# A nanobody against a bacterial anti-sigma factor antagonist

The surface our nanobody covers is mostly helical. It offers a patch of leucine, isoleucine and methionine side chains, with serines beside it and charged residues around the edge. It belongs to our target, a bacterial anti-sigma factor antagonist. All the structures and changes in binding we discuss are predicted by a model, and none is an experimental result.

The target sequence: MLNGDSIMEEKQINFTEKDINEVTVMCIKDERLDSRISHLYKQEFVKMKDAGIHDVVVDLSDVDFIDSSGLGSLLLGRRLFTADEGDLRIVGAHEKVSKMFEIAKLDRVFEFFDDLDSAVESFNEADV

The starting nanobody: EVQLVESGGGLVQAGGSLRLSCVASGISLSNLPLAWYRQPPGNERDWVATIIEDFTVYADSVKGRFTVSRDNAKNTLYLQMNSLEPEDTATYYCWDAQNEIWGQGTLVTVSS

In silico complex, binder last:
């Protein structure tokens, strides 16, 4: 159902999900993580938390653009998972997207990795 | 054309409070990651605070004393500064991180 000519239905987002060594990897396939779809990603993170998932890697390799709404969805996800002693960690943010995190000072909030294996293994570090 | 205009700076005694405003024209602030920076005399520009939707993050030096907020209906970003100290003396800038656009700055002087 559409709410007008210029408003698209926001029930559809494009991502893949897999488990690697008890870490959930979400590969976002939407080229733009912005206000049109960020609400739907927020809902997905809530579903993950409700399912007991708390060690999450988000792969941004296919994302070419992110705005405040997109950043907000990732911040919500991280807050949900850190509440369960987990985290939301980032892999694959290319130059433009990575720069947005740095400029917004979110490089001190999220952990970033160059490759998926490093990100997944980061959750295997034992607490002391 | 896009413009950010800060206002509300001035002279205030230590321990006092001041509220800065940054009004945008030519662009909506509602979907932008926004920040406040400050430049003390003779120093480089330092990050103060960022606001992204409802999420806020602050530099350690201002945490607990400064509050960033936004009024989307007025297209305005605010910085509430409490318990001001002489070290807070600086020109304060608002910044649109998405488009990398700076405001012109507003001077805050905190006298001891």

We number each chain sequentially, without an antibody numbering scheme. At the outset, the binder's CDR1 loop sits by target S68 and S69, CDR2 lies across target L71, L75 and L106, and CDR3 reaches target M100 and I103. Every edit is in the binder, and each mutant is built on, and compared with, the running best.

## 1. N31D and T50D

With N31D and T50D together, predicted binding is far weaker. In the starting design, binder N31 hydrogen-bonds to target S68 and S69, while binder T50 touches target A104 and bonds to its backbone. The model cannot place the mutant reliably. Burying a new negative charge may be costly, but we cannot say which aspartate is responsible.

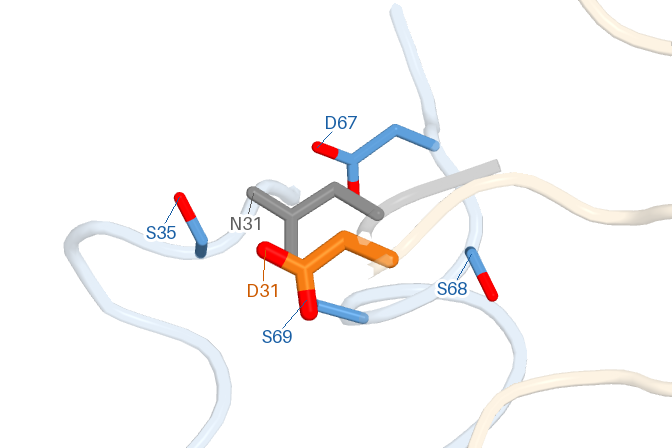
N31D by target D67, S68 and S69, with the mutant laid onto the earlier pose; close-ups show old side chains in gray, new ones in orange and target residues in blue. Dashes in these pictures mark polar contacts in a single prediction; some don't hold up in repeat predictions, and the text doesn't count them.

## 2. E53L

E53L is predicted to diminish binding. This CDR2 glutamate forms a salt bridge with target K42, and its backbone hydrogen-bonds to target S68. Leucine merely rests against S68. Although binder P33 gains contact with target M100, that apparently does not repay the lost polar interactions.

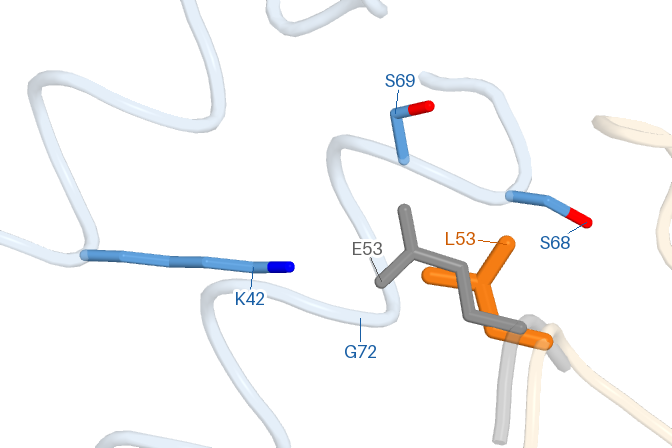
E53L with target K42, S68, S69 and G72.

## 3. I52G and A97L

Combine I52G with A97L, and predicted affinity falls steeply. Binder I52 nestles among target S68, L71, L75 and L106, whereas binder A97 only grazes target M100 and I103. No dependable complex emerges for the mutant. Glycine would leave a hole in a hydrophobic cluster, a plausible cause, though the edits are not separated here.

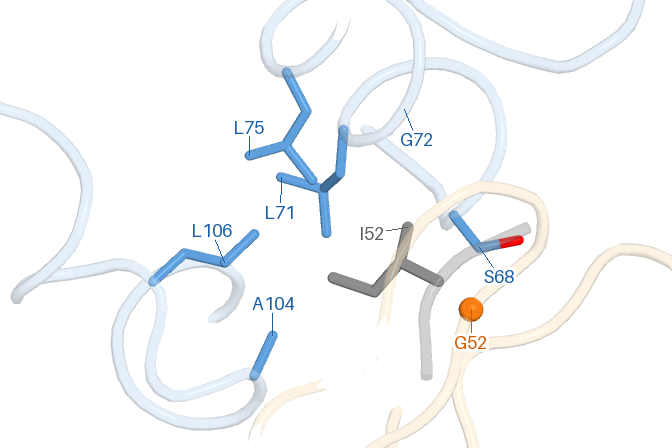
I52G among target S68, L71, L75 and L106.

## 4. A97N

The A97N mutant is less likely to bind, by the model. Asparagine reaches target I103 more fully than alanine does, but its polar amide is probably a poor partner for that greasy surface. Elsewhere, binder N31 loses its hydrogen bonds to target S68 and S69, and binder E53 its backbone bond to S68.

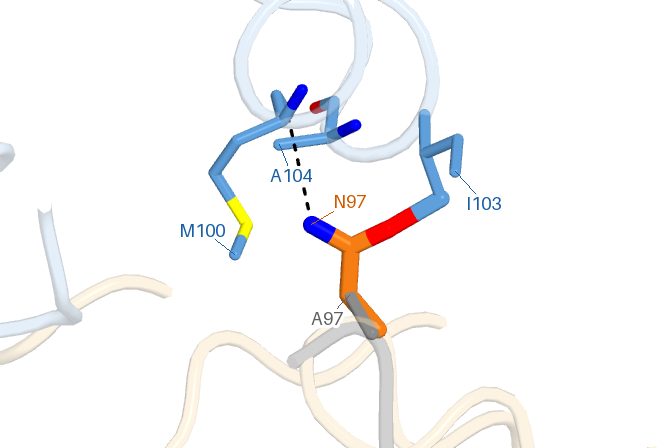
A97N beside target M100, I103 and A104.

## 5. N31A, I52P, E53D and F55Y

For N31A, I52P, E53D and F55Y together, predicted binding is much weaker. The original residues engage the target's serines, its leucines and K42, with binder F55 lying on target L75. The mutant has no trustworthy binding position. Proline could distort CDR2, and the shorter aspartate might fall short of K42, but we cannot apportion blame. We still hold the starting design.

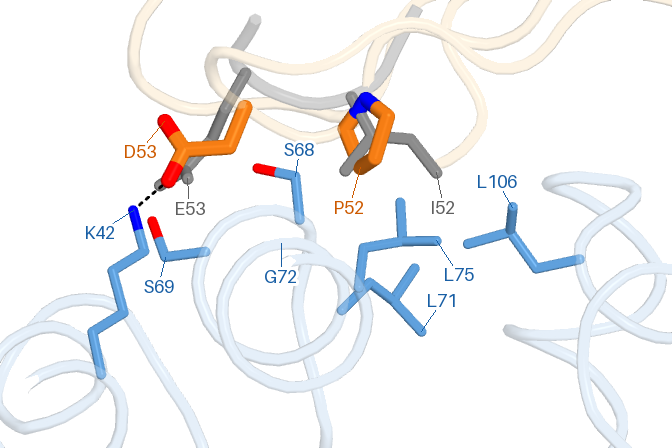
I52P and E53D near target K42, S68, L71 and L75.

## 6. S30A and V57W

S30A with V57W is predicted to boost binding, and this mutant becomes the running best. Binder position 30 has no lasting contact with the target before or after, and neither does the old V57. Tryptophan, however, spreads over target L75, K105, L106 and V109 and hydrogen-bonds to the backbone of target A104 and K105.

Its broad ring suits a hydrophobic surface and also carries a hydrogen-bond donor. That makes it the likelier contributor, although neither edit is tested alone. Binder P33 also picks up target M100, while the bonds from binder N31 and E53 to the serines disappear.

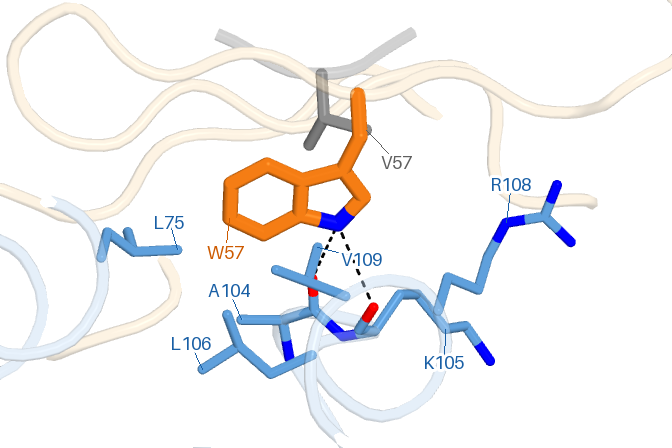
V57W with target L75, A104, K105, L106 and V109.

## 7. N31F, I52D, E53Q and A59G

Now take N31F, I52D, E53Q and A59G: predicted affinity falls sharply. Binder N31 and A59 only brush target S68 and R108, respectively, while I52 and E53 are firmly engaged. The model finds no convincing arrangement for the mutant. Placing a charge among the target's leucines and neutralizing the partner of K42 could each hurt.

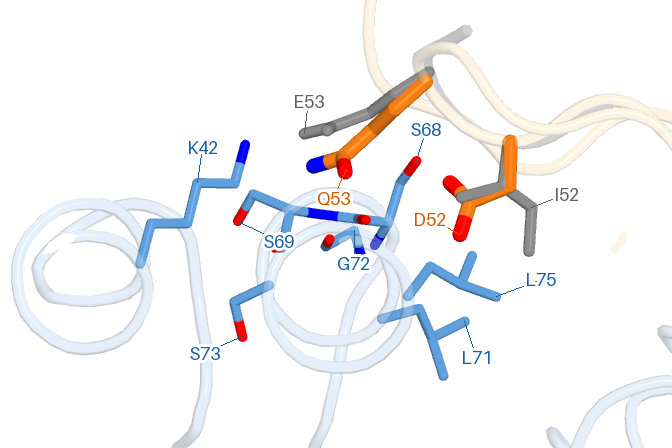
I52D and E53Q near target K42, S68, L71 and L75, with the mutant laid onto the earlier pose.

## 8. A97L

With A97L alone, predicted binding is stronger, so we carry it forward. Where alanine hardly reaches the target, leucine presses against target I103 and A104, and binder W57 now lies against A104 too.

Leucine is close to asparagine in size, so the contrast with mutant 4 suggests that hydrophobic character matters here. It also points to I52G as the trouble in mutant 3, although that mutant has a different background.

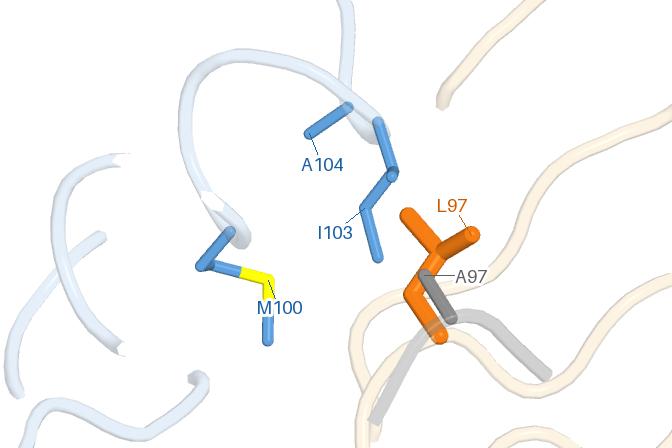
A97L next to target M100, I103 and A104.

## 9. F55Y and Q98K

F55Y and Q98K leave predicted affinity about level, and the running best stays. Binder F55 now covers target L75, L76 and R79. Tyrosine still lies on L75 and R79 and hydrogen-bonds to the backbone of L76. In CDR3, lysine gives up the glutamine's bonds to the backbone of target I66 and S68. A few contacts elsewhere go too. The edits may each be harmless, or they may cancel.

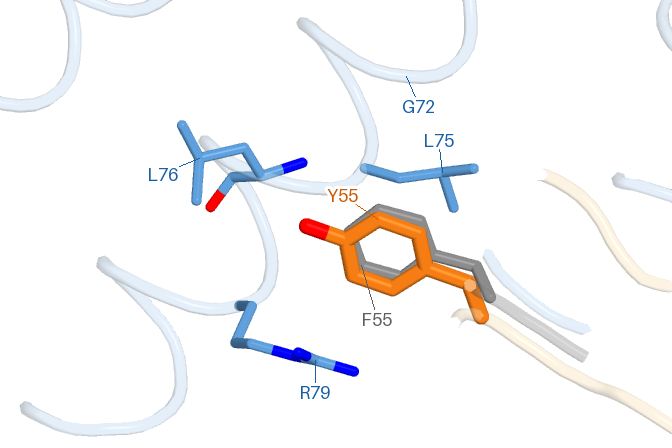
F55Y against target L75, L76 and R79.

## 10. P33Y and L97G

Pairing P33Y with L97G makes the nanobody less likely to bind, by the model. Tyrosine keeps the proline's contacts with target S68 and M100 and adds I103. Glycine, though, surrenders the leucine's hold on target I103 and A104, and binder T50 lets go of A104. Given mutant 8, the missing leucine is a reasonable suspect.

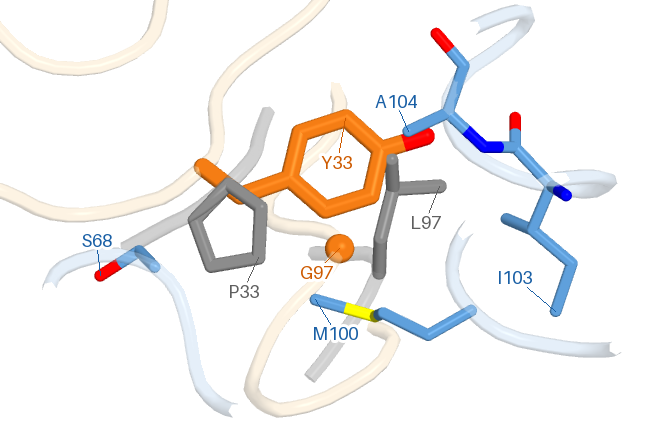
P33Y and L97G with target S68, M100, I103 and A104.

## 11. S28N

Predicted binding is essentially unchanged by S28N. Neither serine nor asparagine at this CDR1 position stays in touch with the target, so the swap probably has little to act on. We leave it behind.

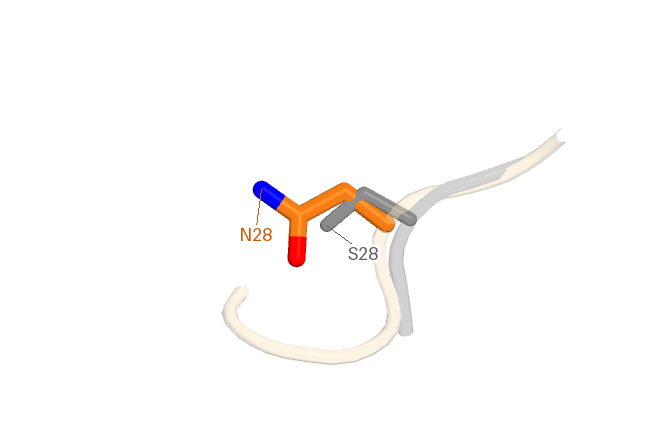
S28N, with no target residue close enough to be drawn.

## 12. N31G and F55M

N31G plus F55M is predicted to diminish binding greatly. Glycine gains a backbone hydrogen bond to target S68, and methionine touches the same target L75, L76 and R79 as phenylalanine. Elsewhere, binder P33, T50 and Q98 lose contacts. These changes do not clearly explain so large a drop, though a flexible chain may replace a flat ring poorly.

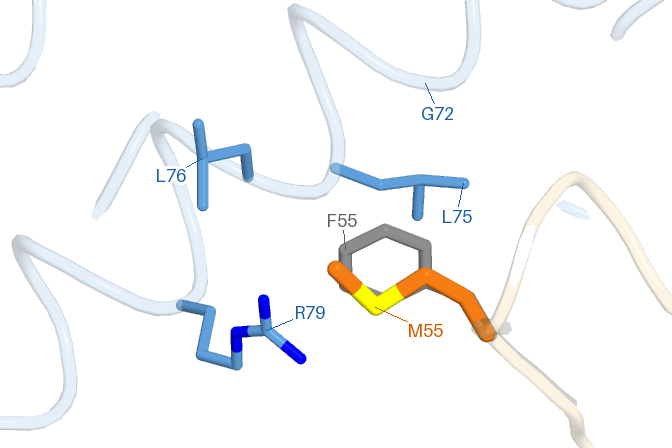
F55M alongside target L75, L76 and R79.

## 13. T50M and W57F

When T50M accompanies W57F, predicted affinity falls a long way. Both original residues hydrogen-bond to the target backbone at A104, and W57 also covers the neighboring hydrophobic surface. The mutant cannot be positioned with confidence. Neither new side chain can donate a conventional hydrogen bond, and methionine may crowd the site, so either edit could be at fault.

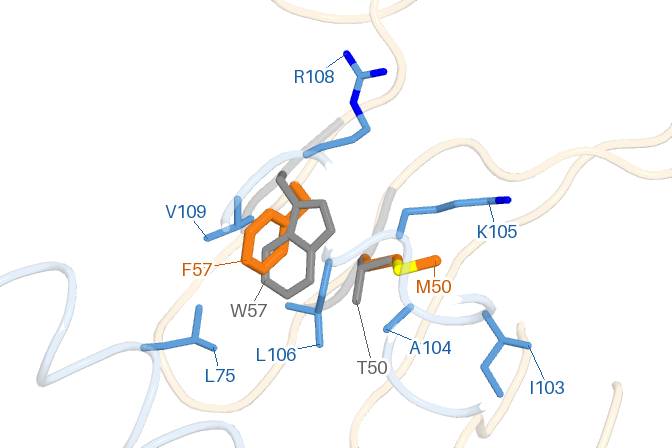
W57F and T50M near target L75, A104, K105 and L106, with the mutant laid onto the earlier pose.

## 14. N31D and F55L

The N31D and F55L mutant is far less likely to bind, by the model. D31 makes a backbone hydrogen bond to target S68, which the asparagine only skims. Leucine retains target L75 but misses L76 and R79, and binder Y58 loses its backbone bond to target R108. Reduced coverage at position 55 may matter, but the new charge could contribute too.

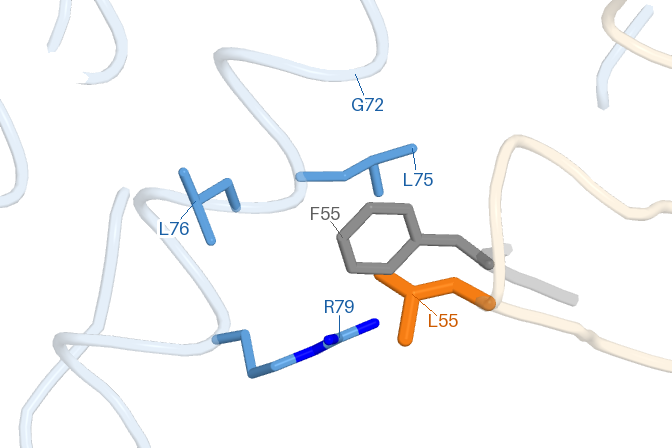
F55L with target G72, L75, L76 and R79.

## 15. N31G, P33I, Q98K and E100D

With N31G, P33I, Q98K and E100D, predicted affinity rises, and all of them enter the running best. G31 gains a backbone hydrogen bond to target S68, while I33 keeps S68 but leaves target M100. K98 and D100 make no persistent contacts, giving up the glutamine's backbone partners and the glutamate's salt bridge with target K99.

The contacts, mostly losses, do not account for the gain, and no single edit can take credit. Still, N31G is tolerated here, which casts suspicion on F55M in mutant 12.

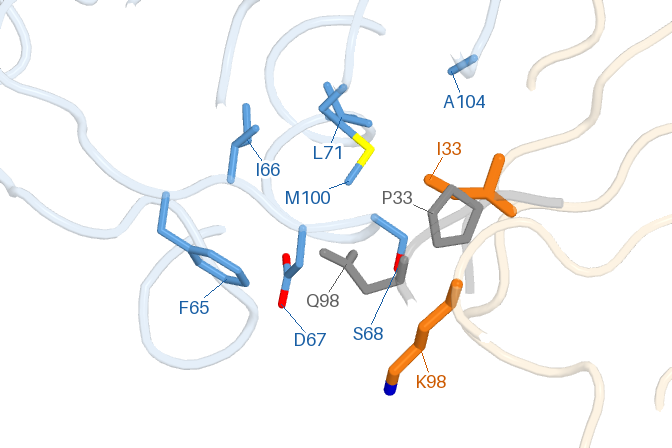
P33I and Q98K near target I66, D67, S68 and M100.

## 16. F55W

Predicted binding is much weaker with F55W. Tryptophan touches target L75, L76 and R79, just as phenylalanine does, but the neighboring binder D54 loses its salt bridge with R79. Perhaps the larger ring disturbs that pair.

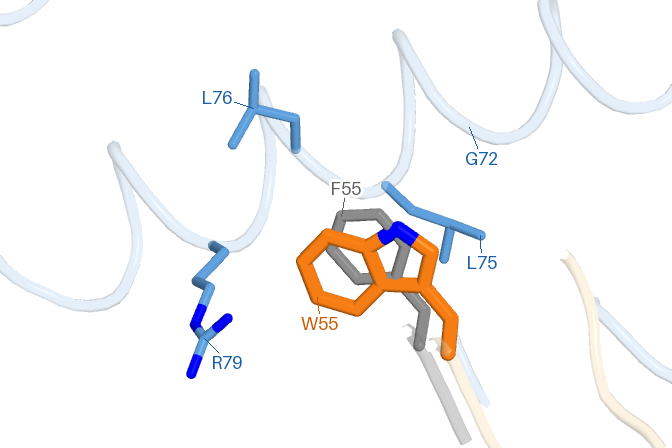
F55W beside target L75, L76 and R79.

## 17. F55D

F55D is predicted to diminish binding severely. The ring that covers target L75, L76 and R79 is gone, and the model settles on no reliable complex. Aspartate might seem a partner for the arginine, but a small charged group presumably cannot replace packing against the leucines.

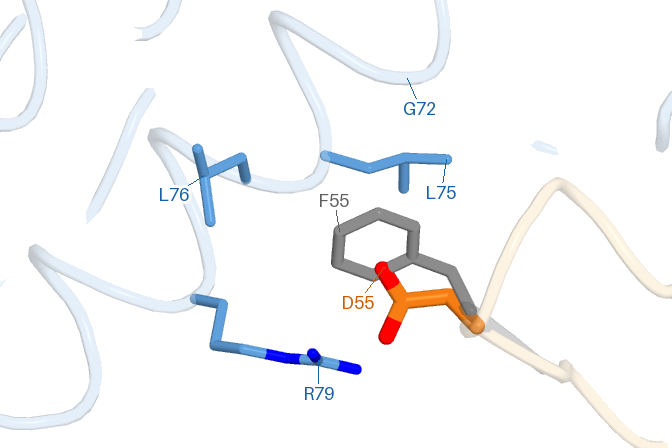
F55D by target L75, L76 and R79, with the mutant laid onto the earlier pose.

## 18. E53K

Under E53K, predicted affinity falls heavily. The salt bridge with target K42 vanishes, and the new lysine only brushes target S68 and S69. Removing the charge in mutant 2 hurts, and reversing it hurts here, consistent with K42 favoring an acidic partner.

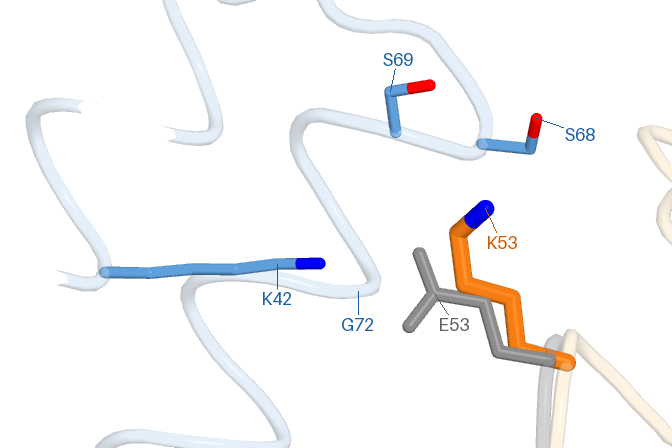
E53K with target K42, S68 and S69.

## 19. E53Y, D54Q, F55E and A59D

E53Y, D54Q, F55E and A59D make the nanobody much less likely to bind, by the model, and are not kept. They remove the acidic partners of target K42 and R79, replace the ring on the leucines with a charge, and alter a position that barely meets target R108. No credible complex results, and several of these changes could be responsible.

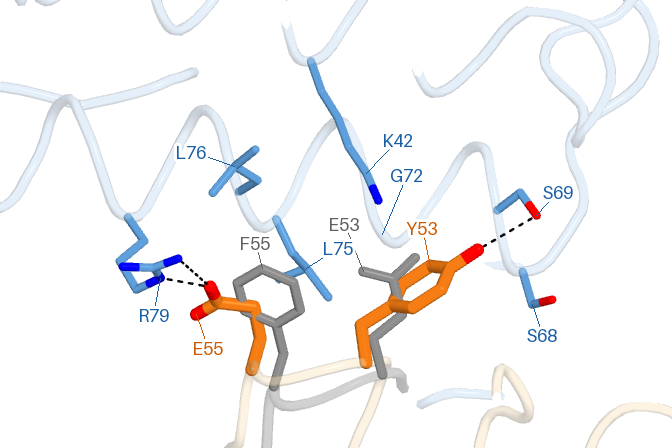
F55E and E53Y near target K42, L75, L76 and R79.

## The best design and what this target wants

Mutant 15 is the overall best, carrying S30A, N31G, P33I, V57W, A97L, Q98K and E100D. Its predicted binding is far stronger than that of the starting design, and the model is confident about its interface.

Its sequence: EVQLVESGGGLVQAGGSLRLSCVASGISLAGLILAWYRQPPGNERDWVATIIEDFTWYADSVKGRFTVSRDNAKNTLYLQMNSLEPEDTATYYCWDLKNDIWGQGTLVTVSS

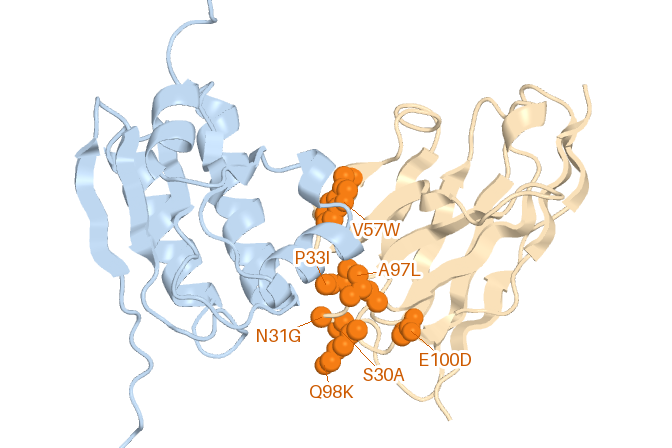
The whole final complex, with the target in pale blue, the binder in pale orange and side chains that differ from the start as orange spheres.

The predictions favor a hydrophobic center built mainly from CDR2. Binder I52 lies on target L71 and L75, and F55 covers target L75, L76 and R79. W57 spans target L75, K105, L106 and V109 while bonding to the target backbone. From CDR3, W95 and L97 meet target I103, with the leucine also reaching M100 and A104.

Around that center, the model favors acidic residues facing the target's basic ones: binder E53 with K42, D54 with R79, and framework D60 with R108, though only E53 is tested alone. Framework W47 lies against target K105 and R108, and binder G31 and I33 meet target S68. The original contacts of binder Q98 and E100 appear dispensable.

The predictions argue against losing the acid at binder position 53 or putting asparagine at 97. Position 55 seems to need a ring of phenylalanine's size, with tyrosine the only replacement tolerated, and that alongside another edit. Every mutant altering binder T50, I52 or the newly placed W57 fares far worse, always with other edits present, so the cautious choice is to keep them.